The target is the ferric uptake regulation protein of Neisseria gonorrhoeae.

Target sequence: MEKFSNIAQLKDSGLKVTGPRLKILDLFEKHAEEHLSAEDVYRILLEEGVEIGVATIYRVLTQFEQAGILQRHHFETGKAVYELDKGDHHDHIVCVKCGEVTEFHNPEIEALQDKIAEENGYRIVDHALYMYGVCSDCQAKGKR

Starting minibinder sequence: GFDREFMEEMFYEFVDALKNNGNEEYLRAFMQMDDSEFREFFERVMREGRFSERDRERFREFFEFIMRNQ

Structure prediction before any mutation:
């Protein structure tokens, strides 16, 4: 069931169906709430007994981002991470020590953004909010 | 010398170059190919694609890195 749905998704996105593409798409579907780097993808696949070359992983991630299957984030903390393009808006908090990403959506923040824009003569057509902090796990380890 | 972060950056730069300057045919080919087709695809793009000589040199180095680090 899942494999057939992923085949249709690749074809609808204009992509040829290949083994690596199916494996990587399935991985993101299983990790739908996570932000994964190319290194994370490689590591997770290896843990599952699947070996896909690093260059292939970067190529497929690039193709998936170009096709709109994945959204790419290059946070100020350094490396690019990817998530499934869910079509909904959300904002991000990034740990500057470990790179962990927390997604959030808060209508009160959205309302304040609209109010500020209106007060300055703007109508918002798009925005991206990135916050940088230290996650609780890193605080517990004394990384502050 | 290239590393994994540079490989990712170069993939995005390469795709951007394919989107522009009349290279759109090659972008469609890039989206369809698998690993077994990459060498032939790249050689075709470097021969027929519309790139500055600097970009052509950069992308050849990139290709050599990819093939060495498969």
């Amino acid at each position: 069931m899942e494999k057939f749905s992923n085949i249709a998704q690749l074809k609808d996105s204009g992509l040829k169906v290949t083994g690596p593409r199916l494996k990587i798409l399935d991985l993101f579907e299983k990790h739908a709430e996570e932000h994964l780097s190319a290194e994370d993808v490689y590591r997770i696949l290896l843990e599952e007994g699947v070996e896909i070359g690093v260059a292939t992983i970067y190529r497929v991630l690039t193709q998936f981002e170009q096709a709109g299957i994945l959204q790419r984030h290059h946070f100020e903390t350094g490396k690019a991470v990817y998530e499934l393009d869910k079509g909904d808006h959300h904002d991000h908090i990034v740990c500057v020590k470990c790179g962990e990403v927390t997604e959030f959506h808060n209508p009160e923040i959205e309302a304040l953004q609209d109010k500020i824009a209106e007060e300055n003569g703007y109508r918002i057509v798009d925005h991206a909010l990135y916050m940088y902090g230290v996650c609780s796990d890193c605080q517990a380890k004394g990384k502050r | 010398g290239f590393d994994r972060e540079f490989m990712e950056e170069m993939f995005y730069e390469f795709v951007d170059a394919l989107k522009n300057n009349g290279n759109e045919e090659y972008l469609r080919a890039f989206m369809q190919m698998d690993d077994s087709e990459f060498r032939e695809f790249f050689e075709r793009v470097m021969r027929e694609g519309r790139f500055s000589e600097r970009d052509r040199e950069r992308f050849r180095e990139f290709f050599e890195f990819i093939m060495r680090n498969q």

All structures here, and all verdicts on whether a mutation strengthens, weakens or maintains binding, are computed rather than measured.

## Step 1

The starting binder is the first template, the best design so far and the one that receives mutations. What happens with isoleucine in place of Met7, histidine in place of Tyr12 and tyrosine in place of Phe30?

Predicted affinity is about unchanged, so the template stays. On helix 2, the hydroxyl added by Tyr30 allows a hydrogen bond to target Thr62. Losses on helix 1 may offset it: Ile7 lacks methionine's contact with target Ala55, and although His12 hydrogen-bonds to target Arg72, binder Glu8 loses its salt bridge there.

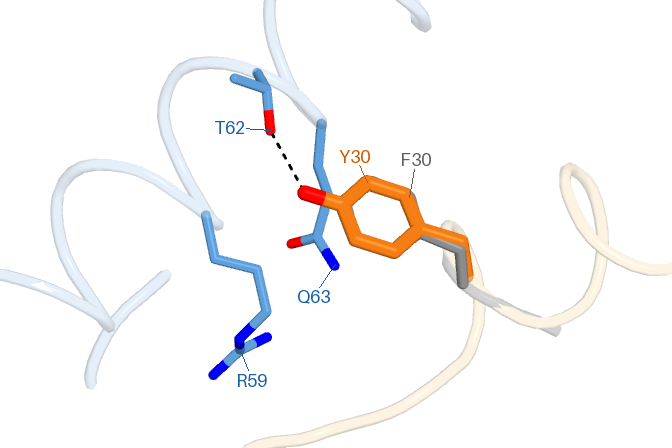
Tyrosine (new, orange) in place of Phe30 (old, gray), with target Arg59, Thr62 and Gln63 in blue. The close-ups each come from a single predicted structure, whose polar contacts are dashed; only those that persist from model to model count as bonds in the text.

## Step 2

How does the binder fare with arginine in place of Glu5, isoleucine in place of Met7 and tyrosine in place of Phe30?

It is predicted to bind about as tightly as the template and is set aside. Position 5, on helix 1, only grazes the target with either charge. Tyr30 again bonds to target Thr62, but binder Glu8 again loses its salt bridge, and binder Arg4 trades target Val54 and a backbone bond to Tyr58 for contact with Glu39.

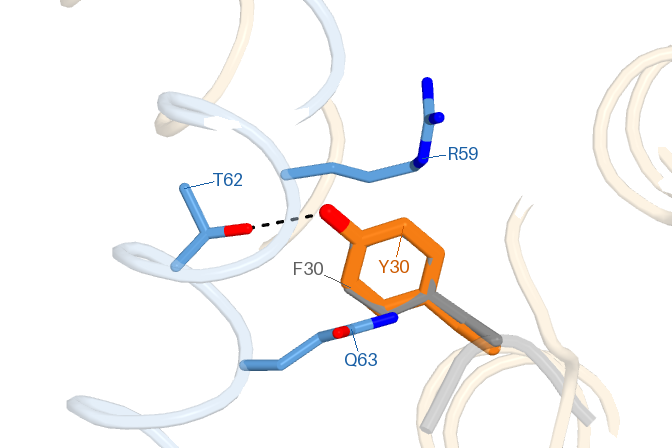
Tyrosine in place of Phe30, beside target Arg59, Thr62 and Gln63.

## Step 3

What follows from threonine in place of Tyr12, tryptophan in place of Met31 and glutamate in place of Met33?

Predicted affinity decreases sharply, and the template stands. Its Met31, on helix 2, lies among target Leu15, Gln63, Gln66 and Ala67, where a rigid indole may not fit. Tyr12 touches target Arg72, and the loop backbone at Met33 bonds to target Arg21 and Arg59. The mutant cannot be placed reliably, so the cause is uncertain.

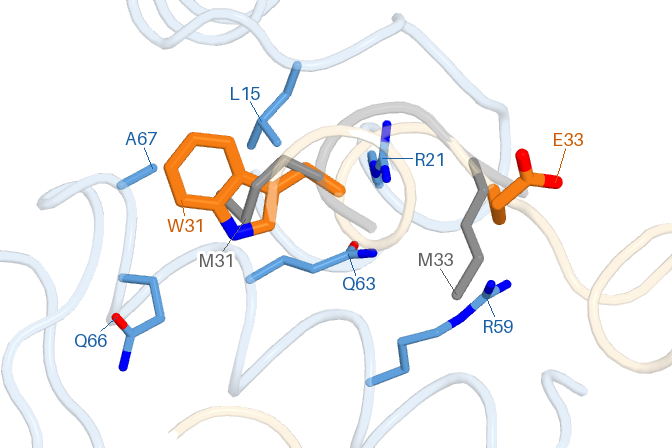
Tryptophan in place of Met31 and glutamate in place of Met33, with target Leu15, Arg21, Arg59 and Gln66.

## Step 4

What is the effect of histidine in place of Arg4 and alanine in place of Glu13, both on helix 1?

The pair is computed to be roughly neutral and is not kept. His4 meets target Glu39 instead of Val54 and Tyr58, while position 13 has no lasting contact either way. The binder shifts, bringing its Phe2 and Met7 against target Val54 but breaking Glu8's bonds to target Arg72 and Tyr82.

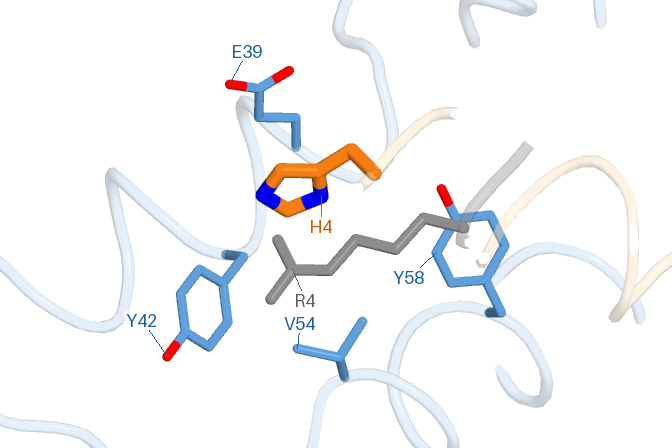
Histidine in place of Arg4, with target Glu39, Tyr42, Val54 and Tyr58.

## Step 5

Does binding change with tryptophan in place of Met7 and glutamate in place of Tyr12?

Predicted affinity holds about level, leaving the template as it is. Trp7 rests against target Ala55 and Tyr58 as methionine does, so there appears to be room for a large ring. Glu12 forms a salt bridge with target Arg72 while binder Glu8 loses its own, apparently an even exchange.

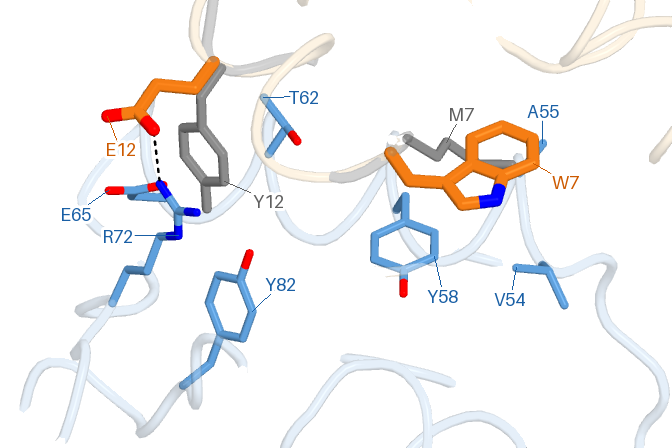
Tryptophan in place of Met7 and glutamate in place of Tyr12, with target Ala55, Tyr58 and Arg72.

## Step 6

What comes of threonine in place of Met31, glutamate in place of Asp34 and glutamate in place of Asp35?

The complex is predicted to be about as stable as before, and the template remains. The smaller Thr31 keeps target Gln66 and Ala67 but loses Leu15, Arg21 and Gln63. Both longer acids retain their partners: Glu34, in the loop, pairs with target Lys16, and Glu35, on helix 3, bonds to target Thr56 and Arg59. Charge seems to matter more than length at these two sites.

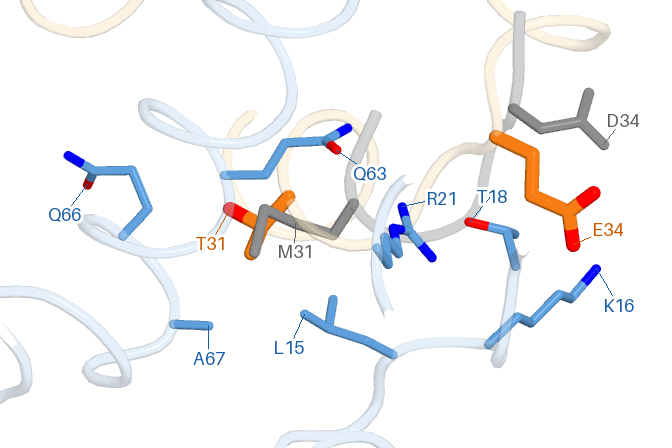
Threonine in place of Met31 and glutamate in place of Asp34, with target Lys16, Thr18, Gln66 and Ala67.

## Step 7

What about leucine in place of Met31, tryptophan in place of Met33 and tyrosine in place of Asp34?

This variant is predicted to bind far more weakly and is dropped. Tyrosine lacks the charge that pairs Asp34 with target Lys16, and bulky rings might distort the loop beside target Arg21 and Arg59. Without a trustworthy bound structure, these explanations are tentative.

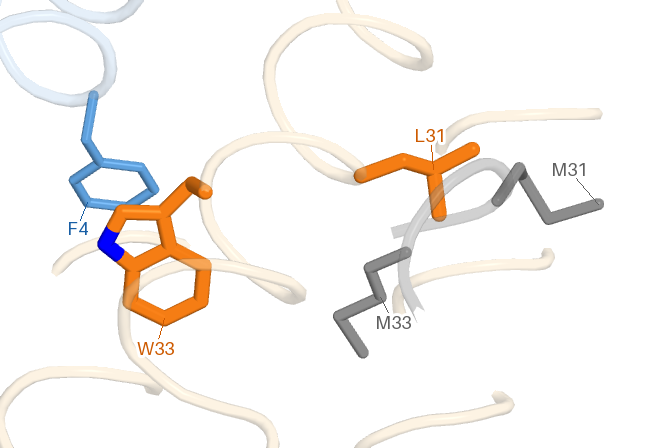
Leucine in place of Met31 and tryptophan in place of Met33, with target Phe4 and the old binder overlaid on the new pose.

## Step 8

How does the complex respond to leucine in place of Glu8, asparagine in place of Val15 and serine in place of Gln32?

The mutations are predicted to destabilize it greatly, and none is kept. The new arrangement is uncertain, leaving only the old contacts as clues. Leucine cannot reproduce Glu8's polar bonds to target Arg72 and Tyr82, asparagine makes the surface facing target Thr62 polar, and serine may be too short to reach the target backbone at Gly14 and Lys16.

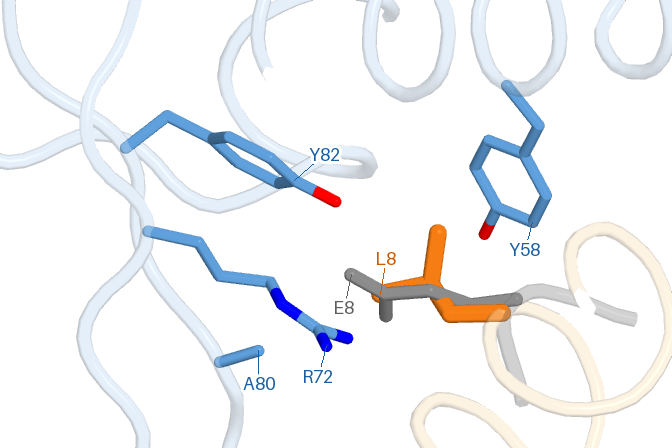
Leucine in place of Glu8, with target Tyr58, Arg72, Ala80 and Tyr82.

## Step 9

What results from serine in place of Arg4 and threonine in place of Asp35?

Predicted affinity decreases, so the template stays. The binder shifts, and Ser4 bonds to target Glu39, leaving Val54 and Tyr58. Thr35 loses aspartate's hydrogen bond to target Thr56 and salt bridge to Arg59. Step 4 tolerates a similar rearrangement and step 6 tolerates Glu35, which suggests, without isolating it, that the missing acid is costly.

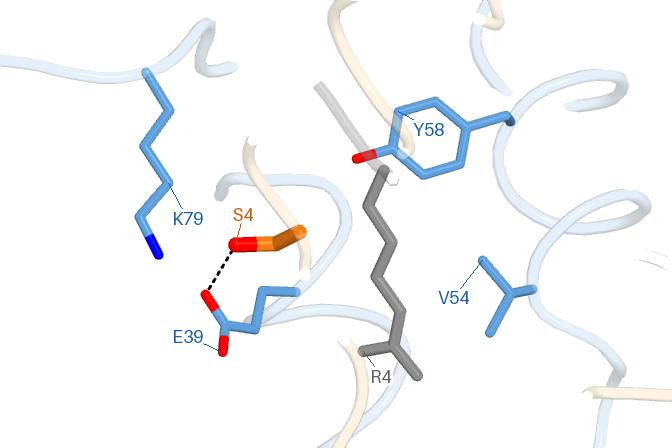
Serine in place of Arg4, with target Glu39, Val54, Tyr58 and Lys79.

## Step 10

What happens with arginine in place of Phe11, tryptophan in place of Phe30 and leucine in place of Met31?

The set is computed to be highly unfavorable and is discarded. In the template, both phenylalanines lie against target Arg59 and Thr62, with Met31 alongside at target Gln63. Arg11 would bring positive charge close to Arg59, and Trp30 might crowd the patch, though no dependable structure supports either idea.

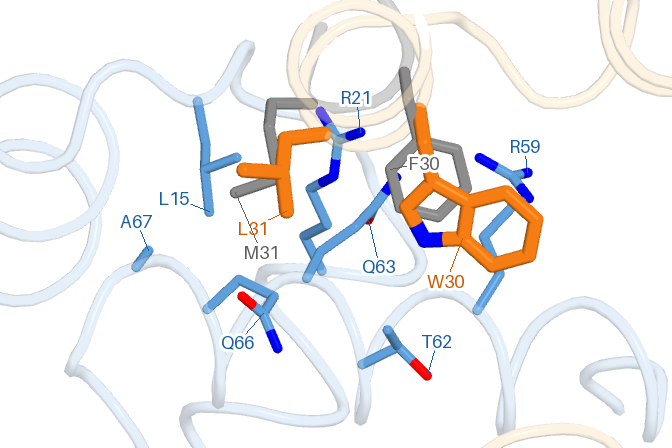
Leucine in place of Met31 and tryptophan in place of Phe30, with target Arg59, Thr62, Gln63 and Gln66.

## Step 11

How does helix 2 take asparagine in place of Met31 and glutamate in place of Gln32?

Predicted affinity decreases steeply, and the template is retained. Asparagine offers little of methionine's nonpolar surface to target Leu15 and Ala67. Glutamate, unlike glutamine, cannot donate side-chain hydrogen bonds to the backbone of target Gly14 and Lys16. Either could matter, but the mutant's placement is unresolved.

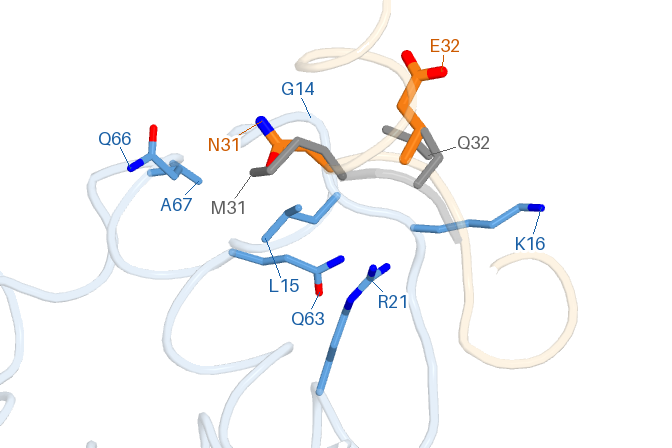
Asparagine in place of Met31 and glutamate in place of Gln32, with target Gly14, Leu15, Lys16 and Ala67.

## Step 12

What does histidine in place of Arg4 do together with tyrosine in place of Phe30?

The binder is predicted to bind far more tightly and becomes the template. His4 leaves target Val54 to settle against Glu39 and Tyr42, its ring hydrogen-bonding to Tyr58. Tyr30 keeps phenylalanine's contacts with target Arg59 and Gln63 and adds a hydrogen bond to Thr62. Both rings thus combine packing with polar bonding. Each appears earlier with other partners and no gain, so the benefit may depend on the combination.

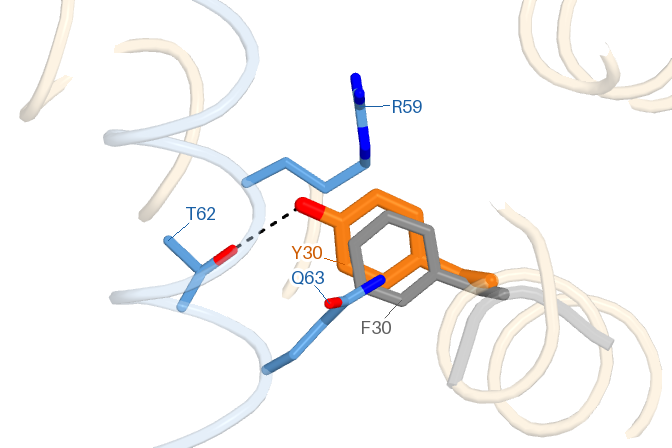
Tyrosine in place of Phe30, with target Arg59, Thr62 and Gln63.

## Step 13

What is the effect of arginine in place of Asn23, isoleucine in place of Met31 and alanine in place of Met33?

Predicted affinity increases slightly, and all three enter the template. The backbone of Ala33 bonds to target Arg59 and Gln63, which Met33 only brushes in the preceding template, so a small residue may let the loop sit closer. Ile31 keeps target Gln66 and a backbone bond to Arg21 but gives up Leu15, Gln63 and Ala67. Loop position 23 has no stable contact before or after.

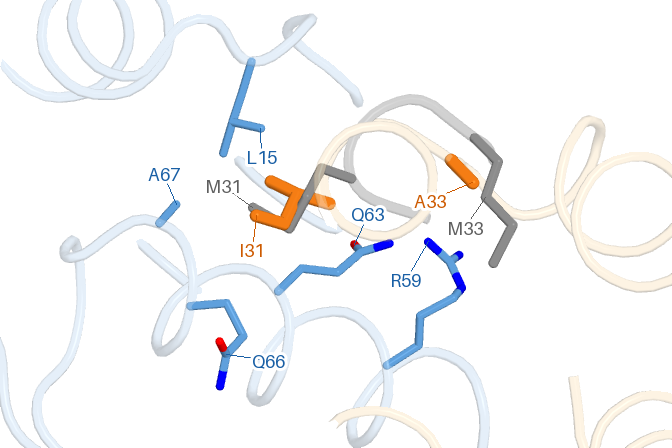
Isoleucine in place of Met31 and alanine in place of Met33, with target Arg59, Gln63 and Gln66.

## Step 14

What follows from serine in place of Ile31 and serine in place of Gln32?

The pair is predicted to destabilize the complex severely and is rejected. No reliable binding geometry emerges. Short serines would plausibly lose Ile31's contact with target Gln66 and Gln32's reach to target Gly14 and Leu15. As in steps 8 and 11, Gln32 changes alongside another residue, so its own share is unknown.

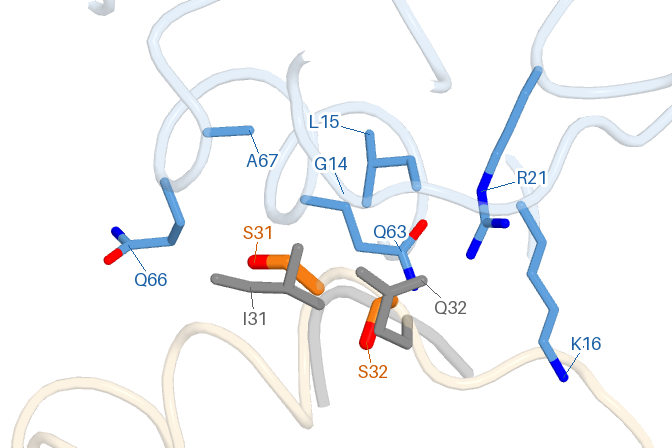
Serine in place of both Ile31 and Gln32, with target Gly14, Leu15, Arg21 and Gln66.

## Step 15

How does the binder fare with proline in place of His4, isoleucine in place of Met7 and arginine in place of Glu57?

Predicted affinity scarcely moves, and the template stays. Pro4 loses histidine's side-chain bond to target Tyr58 but keeps the backbone bond and the contact with target Glu39; proline is often tolerated near the start of a helix. Ile7 touches target Tyr58 but not Ala55, and position 57, on helix 4, has no persistent contact.

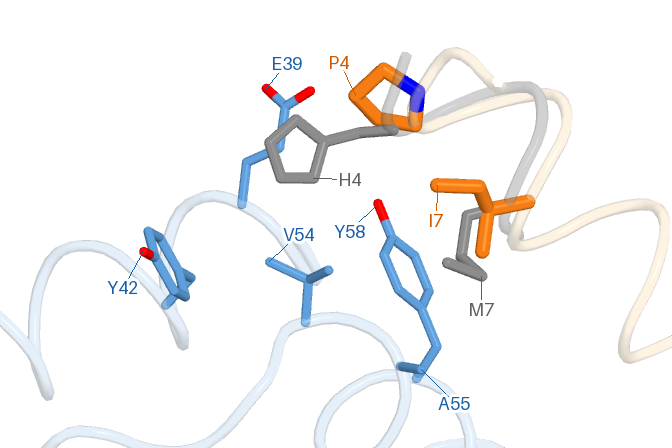
Proline in place of His4 and isoleucine in place of Met7, with target Glu39, Ala55 and Tyr58.

## Step 16

What comes of isoleucine in place of Met7, isoleucine in place of Val15 and alanine in place of Ile66?

The combination is computed to be favorable and becomes the template. On helix 1, the larger Ile15 spans target Thr62 and Gln66, where valine reaches only Gln66. Ile7 and Ala66, the latter on helix 4, withdraw from target Ala55, which binder Phe11 now contacts. Ile7 accompanies no gain in earlier steps, so fuller packing at position 15 is a plausible, though unisolated, contributor.

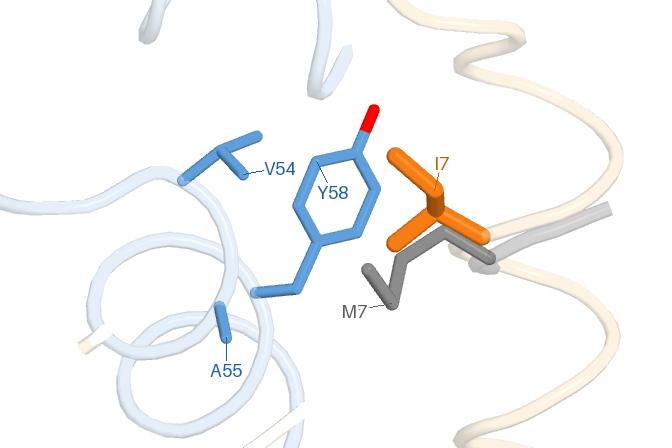
Isoleucine in place of Met7, with target Val54, Ala55 and Tyr58.

## Step 17

What about valine in place of Phe2, phenylalanine in place of Glu8 and glutamate in place of Asp34?

The variant is predicted to bind more weakly and is not adopted. Val2, in the opening loop, loses the ring's contacts with target Tyr42 and Val54. Phe8 lies against target Ala38, Tyr58 and Tyr82 but forfeits the polar bonds to Arg72 and Tyr82, and binder His4 loses contacts too. Glu34 still pairs with target Lys16, so the cost probably arises near the binder's N-terminus.

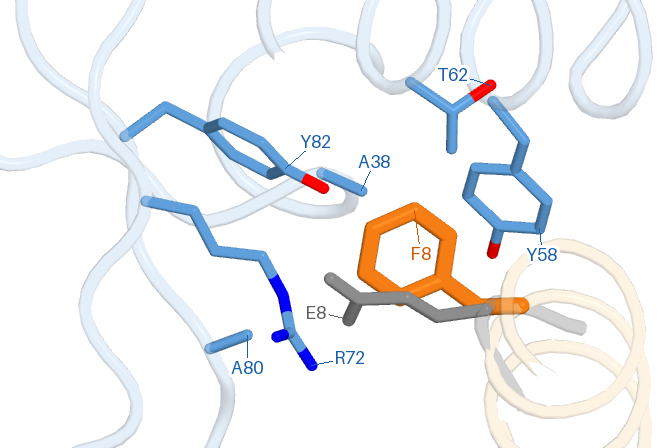
Phenylalanine in place of Glu8, with target Ala38, Tyr58, Arg72 and Tyr82.

## Step 18

What results from aspartate in place of Glu5, glutamate in place of Tyr12 and aspartate in place of Phe38?

Predicted affinity decreases greatly, and the template holds. Its Glu5 merely skims target Lys79, but Tyr12 now touches target Thr62 and Arg72 and bonds to Glu65 and Tyr82. Glu12, tolerated in step 5, may therefore cost more here. Replacing Phe38, which leans on target Arg59 from helix 3, could also disturb the binder's fold. The modelled complex is too uncertain to decide.

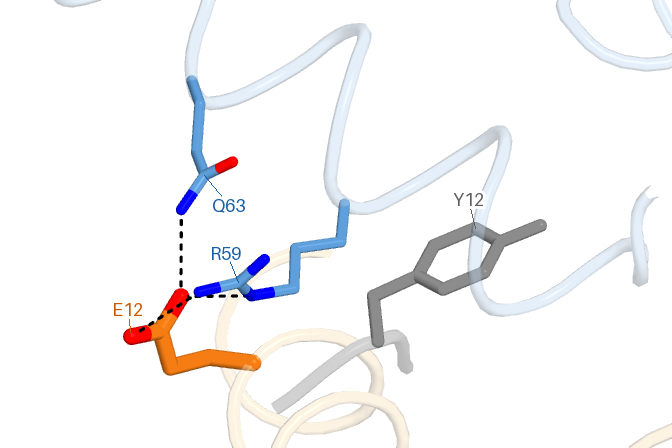
Glutamate in place of Tyr12, with target Arg59 and Gln63 and the old binder overlaid on the new pose.

## What the target wants

The best design combines the mutations of steps 12, 13 and 16 and is predicted to bind far more tightly than the starting binder.

Final sequence: GFDHEFIEEMFYEFIDALKNNGREEYLRAYIQADDSEFREFFERVMREGRFSERDRERFREFFEFAMRNQ

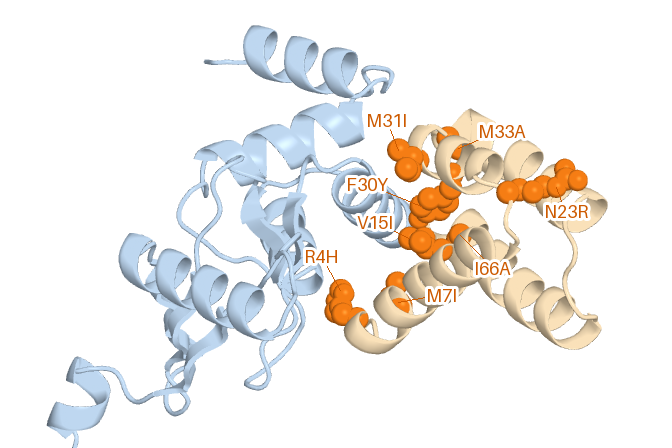
The final complex, with the target pale blue, the binder pale orange and side chains that differ from the start as orange spheres.

The predictions favor aromatic and nonpolar binder residues along the target helix running from Val54 to Gln66: Phe11 and Ile15 for packing, and Tyr30 for both packing and a bond to target Thr62. At one end, they favor binder Phe2 and His4 near target Tyr42, with binder Glu8 and Tyr12 engaging target Arg72 and Tyr82. At the other, they favor binder Gln32 reaching the target backbone at Gly14, a small residue at 33, and acids at 34, 35 and 37 facing target Lys16 and Arg59.

Binder position 7 accepts several hydrophobic side chains, and 31 accepts methionine, threonine or isoleucine. The predictions disfavor designs that replace Gln32, put tryptophan or glutamate at 33, remove the acid at 8, 34 or 35, or put a charge in place of Phe11 or Phe38. Each of these cautions comes from mutations made in combination.